# Designing a minibinder for an ArnR1-like winged helix-turn-helix domain

The chemical problem at this site is that greasy and charged side chains sit right next to each other. The target, an ArnR1-like winged helix-turn-helix domain-containing protein from the DPANN group, presents methionine, phenylalanine and leucine among lysines and glutamates. Covering nonpolar surface is generally favorable, but stripping water from a charge is costly unless it finds a partner.

Target sequence: MARDKTDIICDVLQIISKKGGSIKPTRLMYGSNLSHKQMKLYTEEMIKKSWIKKIENNEKQLIEITDNGRRILEKLLEMREFEITMGLRRTEE

Starting 91-residue minibinder: SEEATLREARQSFKELIALYKAWLIDADTKGEKEEVKQKIVRVARKLANKFRGHKKLKKVFKEAARRLEKGSVEEVPALFSKLPADFIKVV

Structure prediction before any mutation:
């Protein structure tokens, strides 16, 4: 029932991408169904890996997807699609 | 039986996918990435040998292992995209 780490990272990157490449942290946390603790742990790791970065715009903190993050997202989505095709992953609908 | 063989192939594919995901998001150092890559190659070769009596599956897995040895692991999704079409036709 719970998402694994790979699914969470894919969901986070996909949400940022769908919002045009940046998003407020609170909107990201709720949109990805993460606790406050999970949000901190995942974003710190993803920043360390250079998949996302924190930016400030007019005193507002935003999370932005990087080019490396977009490359990883593409590969994770391709694997998700492959898993569905092979019958290794249930269709979420 | 053929159905038991296909179930084993699907389980081994799950192992390949899990290793690729670990390579992408868990392996941090070049040494860790190379170690995971070698595991991926070994599993693909094992699958080719396991299905040596199944001409189409053997060919697909042997080619996948060969391409992974020559290329980067980042090519894995493209290889697997080709495999589903051929695998579906066999199954």
């Amino acid at each position: 029932m719970a998402r694994d780490k790979t699914d969470i990272i894919c969901d986070v990157l996909q949400i940022i991408s769908k919002k045009g490449g940046s998003i407020k942290p609170t909107r990201l946390m709720y949109g990805s169904n993460l606790s406050h603790k999970q949000m901190k742990l995942y974003t710190e790791e993803m920043i360390k890996k250079s998949w996302i970065k924190k930016i400030e715009n007019n005193e507002k903190q935003l999370i932005e997807i990087t080019d490396n993050g977009r490359r990883i997202l593409e590969k994770l989505l391709e694997m998700r699609e492959f898993e569905i095709t092979m019958g290794l992953r249930r269709t979420e609908e | 039986s053929e159905e038991a063989t296909l179930r084993e192939a699907r389980q081994s594919f799950k192992e390949l996918i899990a290793l690729y995901k670990a390579w992408l998001i868990d392996a941090d150092t070049k040494g860790e990435k190379e170690e995971v890559k070698q595991k991926i190659v070994r599993v693909a070769r094992k699958l080719a040998n396991k299905f040596r009596g199944h001409k189409k599956l053997k060919k697909v897995f042997k080619e996948a292992a060969r391409r992974l040895e020559k290329g980067s692991v980042e090519e894995v999704p493209a290889l697997f995209s080709k495999l589903p079409a051929d695998f579906i036709k066999v199954v």

All structures and effects here come from a prediction model rather than measurement, and real binding may differ.

## Mutant 1: F87S

The F87S change is predicted to hurt binding relative to the starting design. F87, on the binder's helix 4, rests against target M86. Serine keeps no lasting contact and the binder sits differently, which suggests that the large nonpolar ring helps position it.

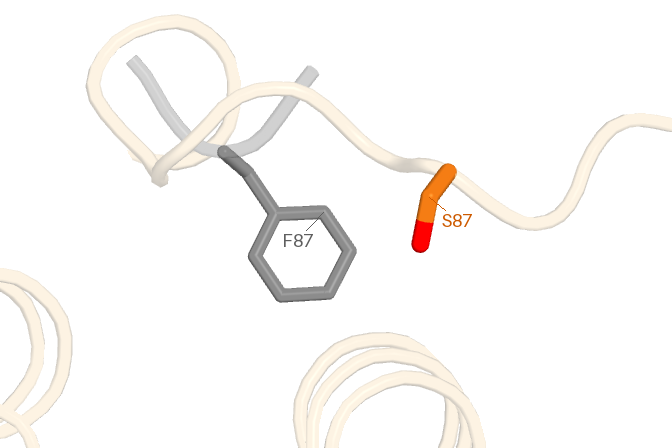
F87S with the old binder overlaid on the new pose, old side chain gray and new orange; target residues, otherwise blue, are too distant to appear. Each close-up shows one of several predicted models, with close polar atoms joined by dashes; the text goes by what most predictions agree on, which may be fewer bonds.

## Mutant 2: D26Y

D26Y weakens predicted binding. On binder helix 1, D26 forms a salt bridge with target K5 while lying near the like charge of target E45. Tyrosine merely leans on K5, and binder I25 loses touch with that lysine. The salt bridge seems to be worth more than relief from the repulsion.

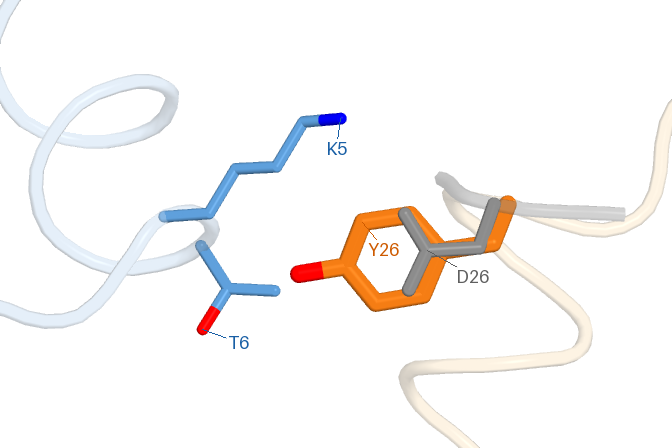
D26Y beside target K5 and T6.

## Mutant 3: I88V

Against the target, the I88V form is expected to perform on a par with the best design so far. Both β-branched side chains reach from helix 4 to target T85, so the extra carbon apparently matters little. The binder keeps I88.

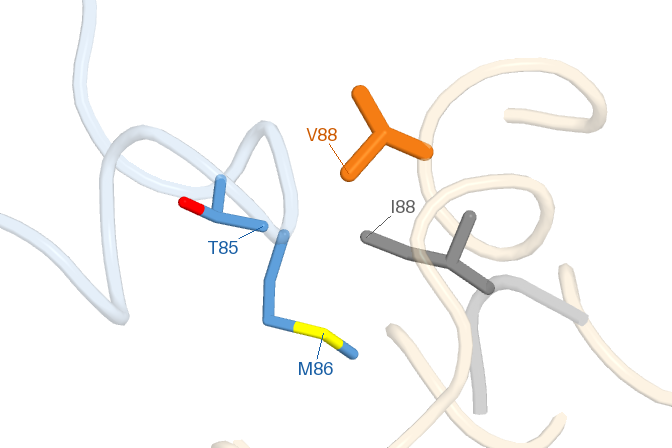
I88V with target T85 and M86, the old binder overlaid on the new pose.

## Mutant 4: E74R

For E74R, computed binding is lower. E74 on binder helix 4 pairs with target R71 and lies against target K75. Arginine holds neither contact, probably because both neighbors are also positive. Binder I25 also loses target I9, and new contacts around target M86, G87 and L88 do not compensate.

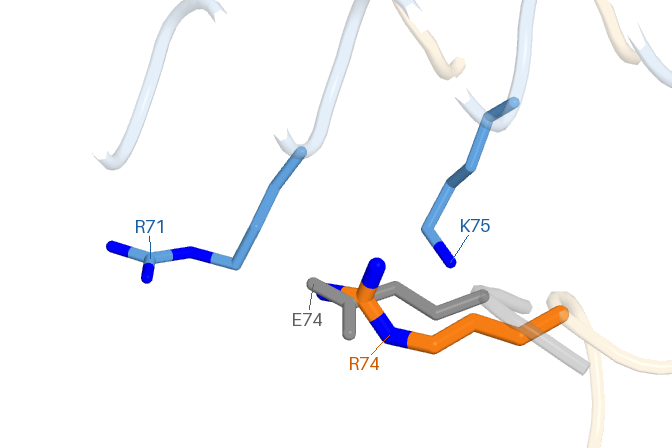
E74R near target R71 and K75.

## Mutant 5: I25K

With I25K present, the binder's hold is predicted to loosen sharply. I25 on binder helix 1 nestles among target K5, I9 and W51, and its backbone hydrogen-bonds to target K49. With lysine, the binder cannot be placed reliably. A likely reason is the cost of putting a positive charge in a greasy pocket flanked by lysines.

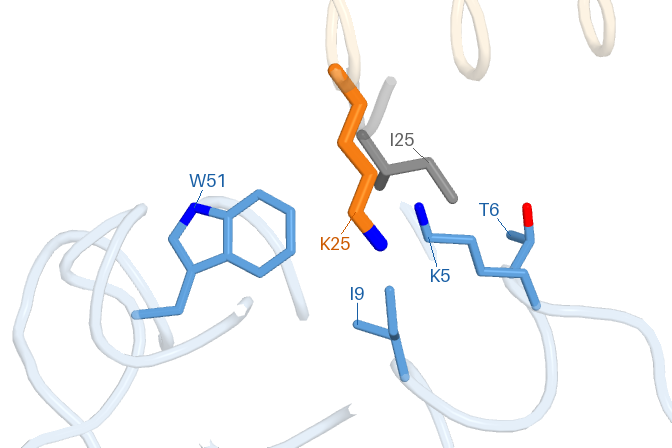
I25K overlaid on the earlier pose, with target K5, T6, I9 and W51.

## Mutant 6: I17V

The I17V change is roughly neutral for predicted binding. From helix 1, valine touches target M79, F82 and E83 just as isoleucine does, so a slightly smaller aliphatic group appears sufficient. The replacement is not carried forward.

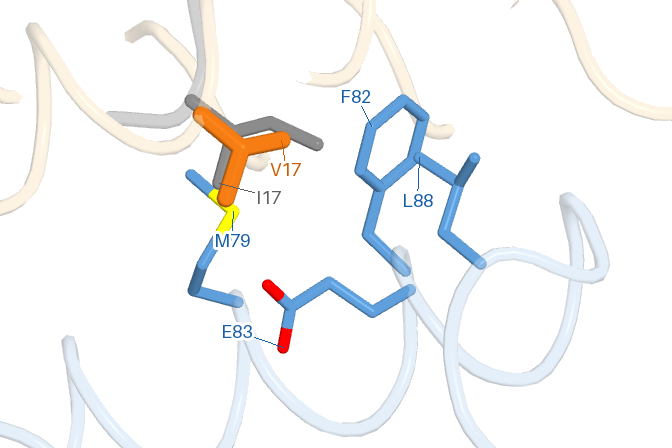
I17V among target M79, F82, E83 and L88.

## Mutant 7: K14W/L24F

K14W/L24F weakens modelled binding. Both positions are on helix 1. Tryptophan retains the lysine's contact with target L88, but where leucine touches target I72, K75 and L76, phenylalanine reaches only K75. Binder P77 also loses target M79, while binder I88 gains target M86. The flat ring may fit poorly at position 24, though neither replacement is tested alone.

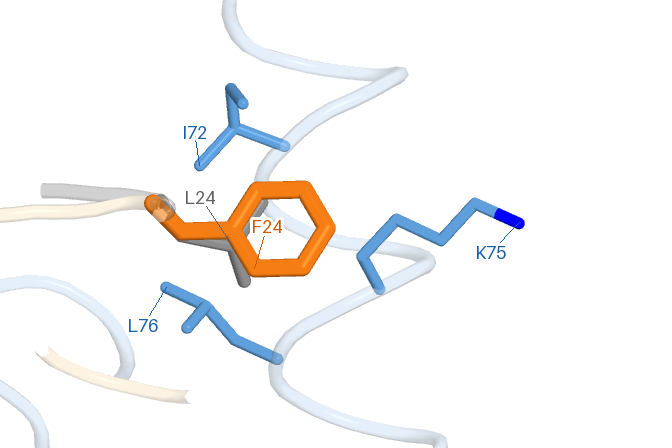
L24F with target I72, K75 and L76.

## Mutant 8: K14M/I25Q

The K14M/I25Q form is predicted to perform far worse than the best design so far. It alters the side chains facing target L88 and the target's I9/W51 pocket, and no trustworthy bound arrangement emerges. Given I25K, the polar glutamine is the likelier culprit, but K14M could contribute.

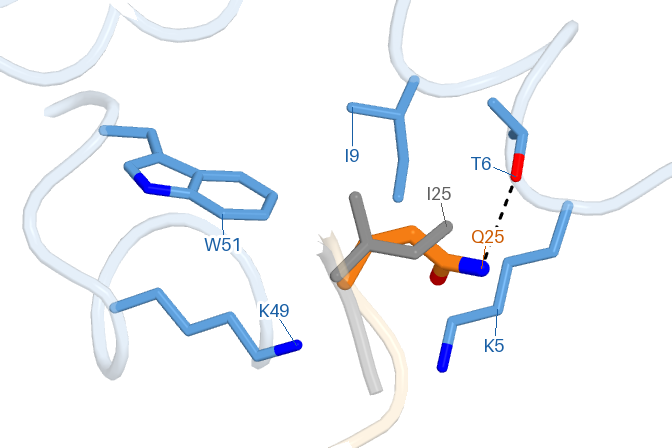
I25Q with target K5, T6, I9, K49 and W51.

## Mutant 9: F13E

For F13E, expected binding is lower. F13 on binder helix 1 covers target F82 and M86, whereas glutamate touches only M86. Trading an aromatic contact for a carboxylate beside nonpolar surface plausibly explains the drop.

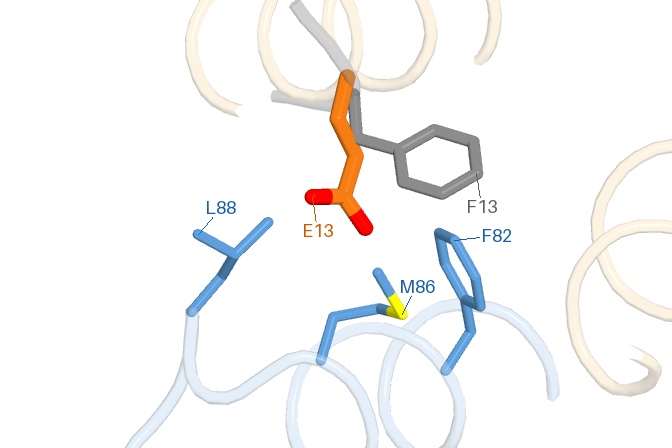
F13E near target F82, M86 and L88.

## Mutant 10: F87G

With F87G in place, the modelled hold on the target loosens drastically. The ring that meets target M86 is gone, and the binder's placement becomes uncertain. Glycine offers even less surface than serine and may also destabilize helix 4.

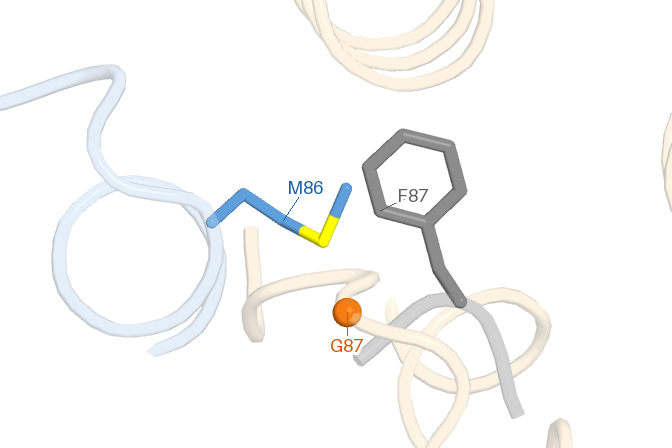
F87G overlaid on the earlier pose, with target M86.

## Mutant 11: I17Y/L24K

The I17Y/L24K change hurts predicted binding severely. Binder I17 ordinarily meets target M79, F82 and E83, and binder L24 meets target I72, K75 and L76. The mutant complex is too uncertain to read contacts from. Crowding by tyrosine, a positive charge beside target K75, or both could be responsible.

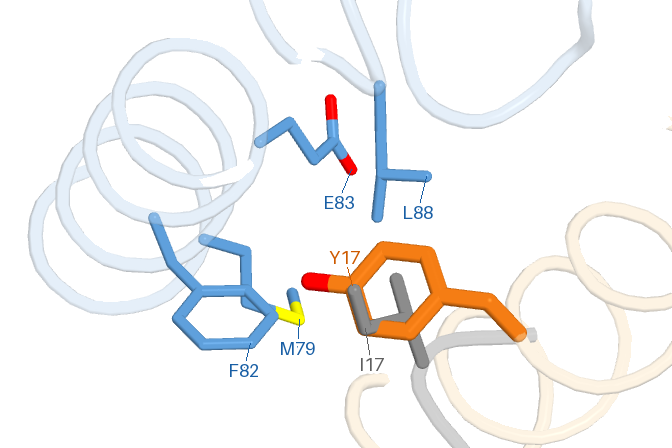
I17Y with target M79, F82, E83 and L88.

## Mutant 12: F87H

F87H is expected to weaken binding. As with serine, the contact with target M86 disappears and the binder shifts. Histidine is aromatic but smaller and more polar than phenylalanine, so this position seems to need nonpolar bulk. The starting design remains the best design so far.

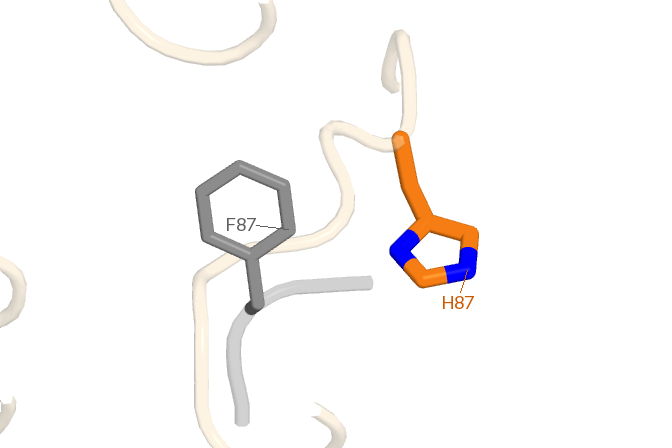
F87H with the old binder overlaid on the new pose and no target residue near enough to draw.

## Mutant 13: F80M/K89A

Against the target, the F80M/K89A form is predicted to perform far better than the best design so far. Both helix 4 replacements are carried forward.

Their own contacts do not explain the gain. Binder F80 lies against target M79 and F82, while methionine only grazes M79, and position 89 has no persistent contact before or after. Elsewhere, binder S81 gains a hydrogen bond to target E78, binder I88 reaches target F82, and binder P77 leaves target M79. A flexible methionine may let the helix settle differently, or alanine may stabilize it, but the two effects cannot be separated.

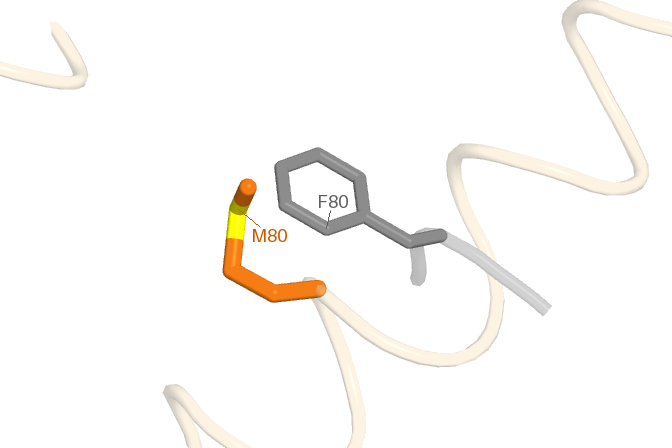
F80M with the old binder overlaid on the new pose and no target residue near enough to draw.

## Mutant 14: F13N/F87R

For F13N/F87R, computed binding is much lower. Both binder phenylalanines contact target F82 at this stage, and F87 also meets target M86. Asparagine only brushes M86, and arginine finds no stable partner. Binder P84 and I88 come away from F82 too, and the hydrogen bond from binder S81 is lost. Despite new contacts with target I72 and M79, uncovering this nonpolar patch appears very costly.

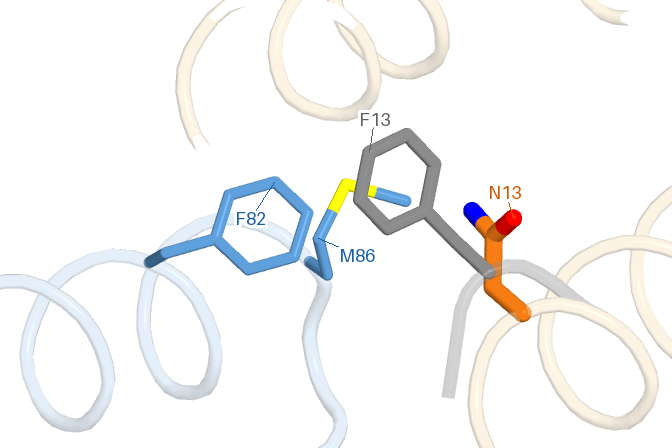
F13N beside target F82 and M86.

## Mutant 15: P84L

Provided P84L is present, the binder's hold is predicted to tighten. Proline in helix 4 touches target F82, and leucine keeps that contact while extending to target E78. It probably buries more surface, and it restores a backbone NH that may steady the helix. P84L joins F80M/K89A in the best design so far.

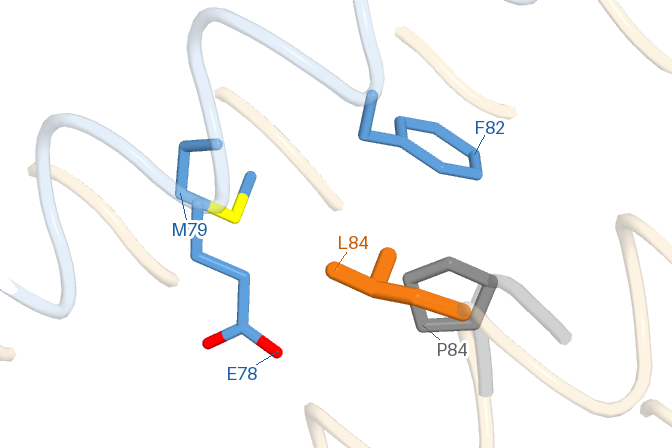
P84L with target E78, M79 and F82.

## Mutant 16: I25Y

The I25Y change hurts modelled binding. Tyrosine preserves the contacts with target K5, I9 and W51 and the backbone hydrogen bond, and adds packing against target E45 and K49. However, it loses target L76, which isoleucine now reaches. Binder I17 loses target M79 as well, although binder K21 and I88 gain contacts. The pocket seems to prefer a compact aliphatic shape.

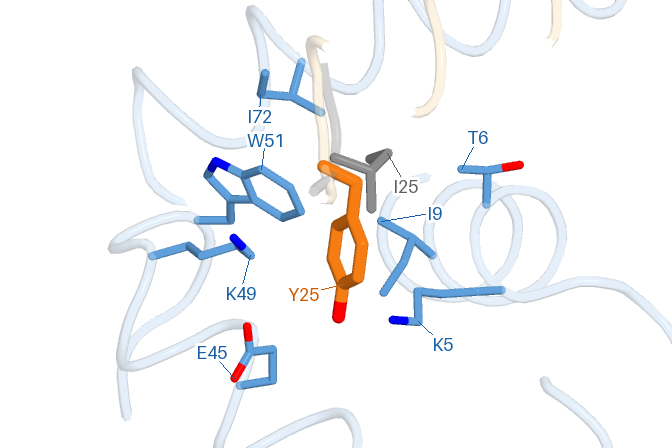
I25Y among target K5, I9, E45, K49 and W51.

## Mutant 17: Q11R/D26E

Q11R/D26E has essentially no effect on predicted binding. Position 11 on helix 1 only skims target L88 in either form. Glutamate at 26 preserves the salt bridge to target K5 and adds packing there, but approaches the negative target E45. Together with D26Y, this suggests that charge matters more than length. Neither replacement is kept.

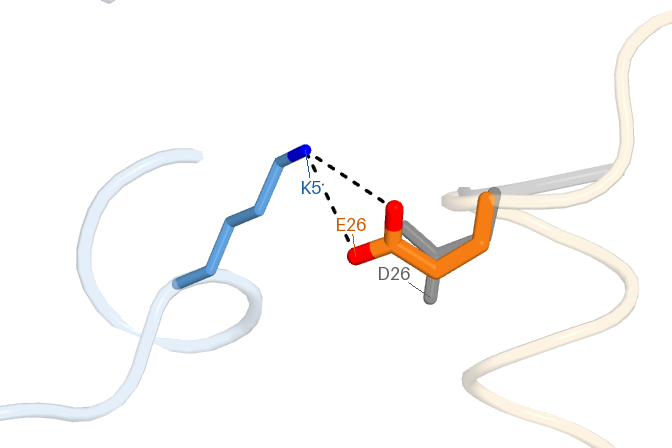
D26E beside target K5.

## Mutant 18: I17R/Y20L

The I17R/Y20L form is expected to perform far worse than the best design so far. Arginine forms a salt bridge with target E83 but gives up target F82, while leucine, a turn along helix 1, retains tyrosine's contact with target M79. Binder K21 gains target M79 and a salt bridge to target D4, and binder L84 loses target E78. The new ion pairs apparently cannot make up for disturbed packing, though either replacement could be at fault.

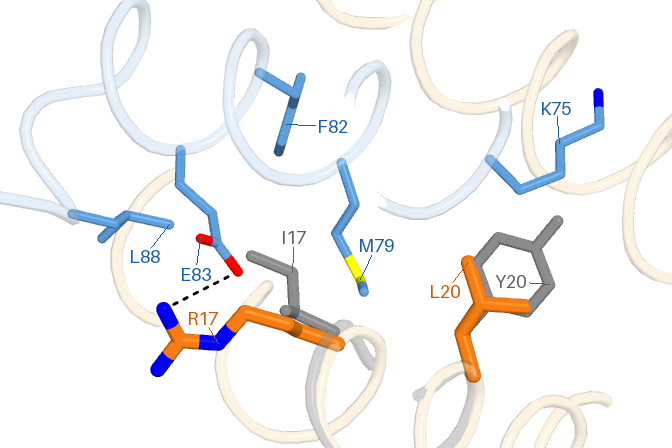
I17R/Y20L with target K75, M79, F82, E83 and L88.

## Mutant 19: K21S

For K21S, predicted binding is steady. K21 on binder helix 1 touches target T6 and pairs with target E83, but also sits near the positive target R89. Serine makes only glancing contact with target T6 and M79. The lost attraction and lost repulsion may roughly cancel, and the binder keeps K21.

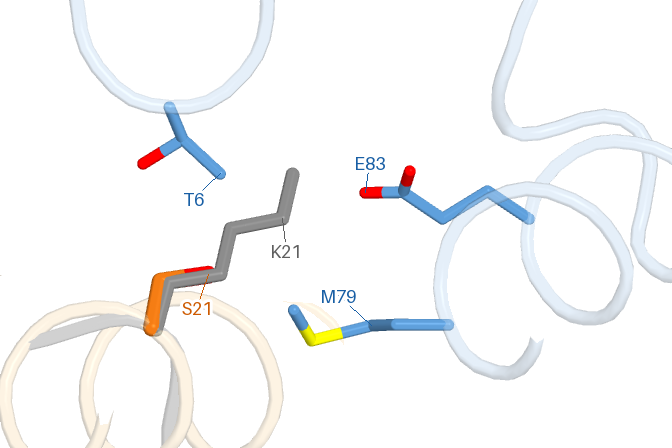
K21S near target T6, M79 and E83.

## What this target wants from a binder

The best design overall is F80M/P84L/K89A, predicted to bind far better than the start, with a confidently modelled interface.

Final sequence: SEEATLREARQSFKELIALYKAWLIDADTKGEKEEVKQKIVRVARKLANKFRGHKKLKKVFKEAARRLEKGSVEEVPALMSKLLADFIAVV

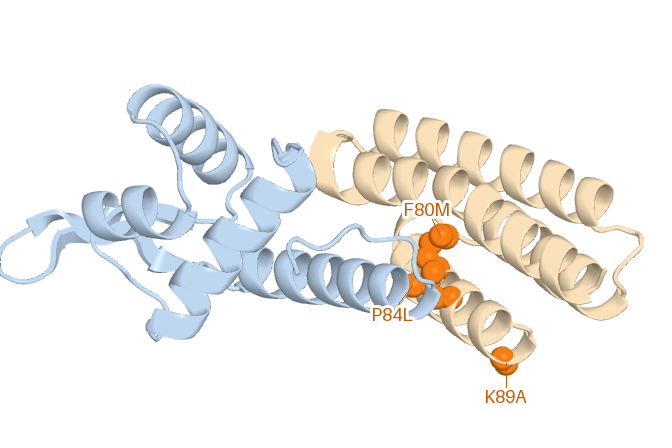
The final complex, with the target pale blue, the binder pale orange and the side chains of F80M, P84L and K89A as orange spheres.

The predictions favor nonpolar cover over target M79, F82 and M86, supplied by binder F13, I17 and Y20 on helix 1 and L84, F87 and I88 on helix 4. Phenylalanine is preferred at 13 and 87, isoleucine or valine serves at 17 and 88 in the starting background, and leucine beats proline at 84. F80M and K89A are favored as a pair, although neither makes much direct contact.

Further along helix 1, the predictions favor isoleucine at 25 for the pocket formed by target I9, W51 and L76, an acid at 26 facing target K5, and probably leucine at 24. The salt bridge from binder K21 appears dispensable.

The replacements to avoid, on these predictions, are polar or charged side chains at the nonpolar positions, small residues at 87, a bulky tyrosine at 25, and a positive charge at 74 near target R71 and K75.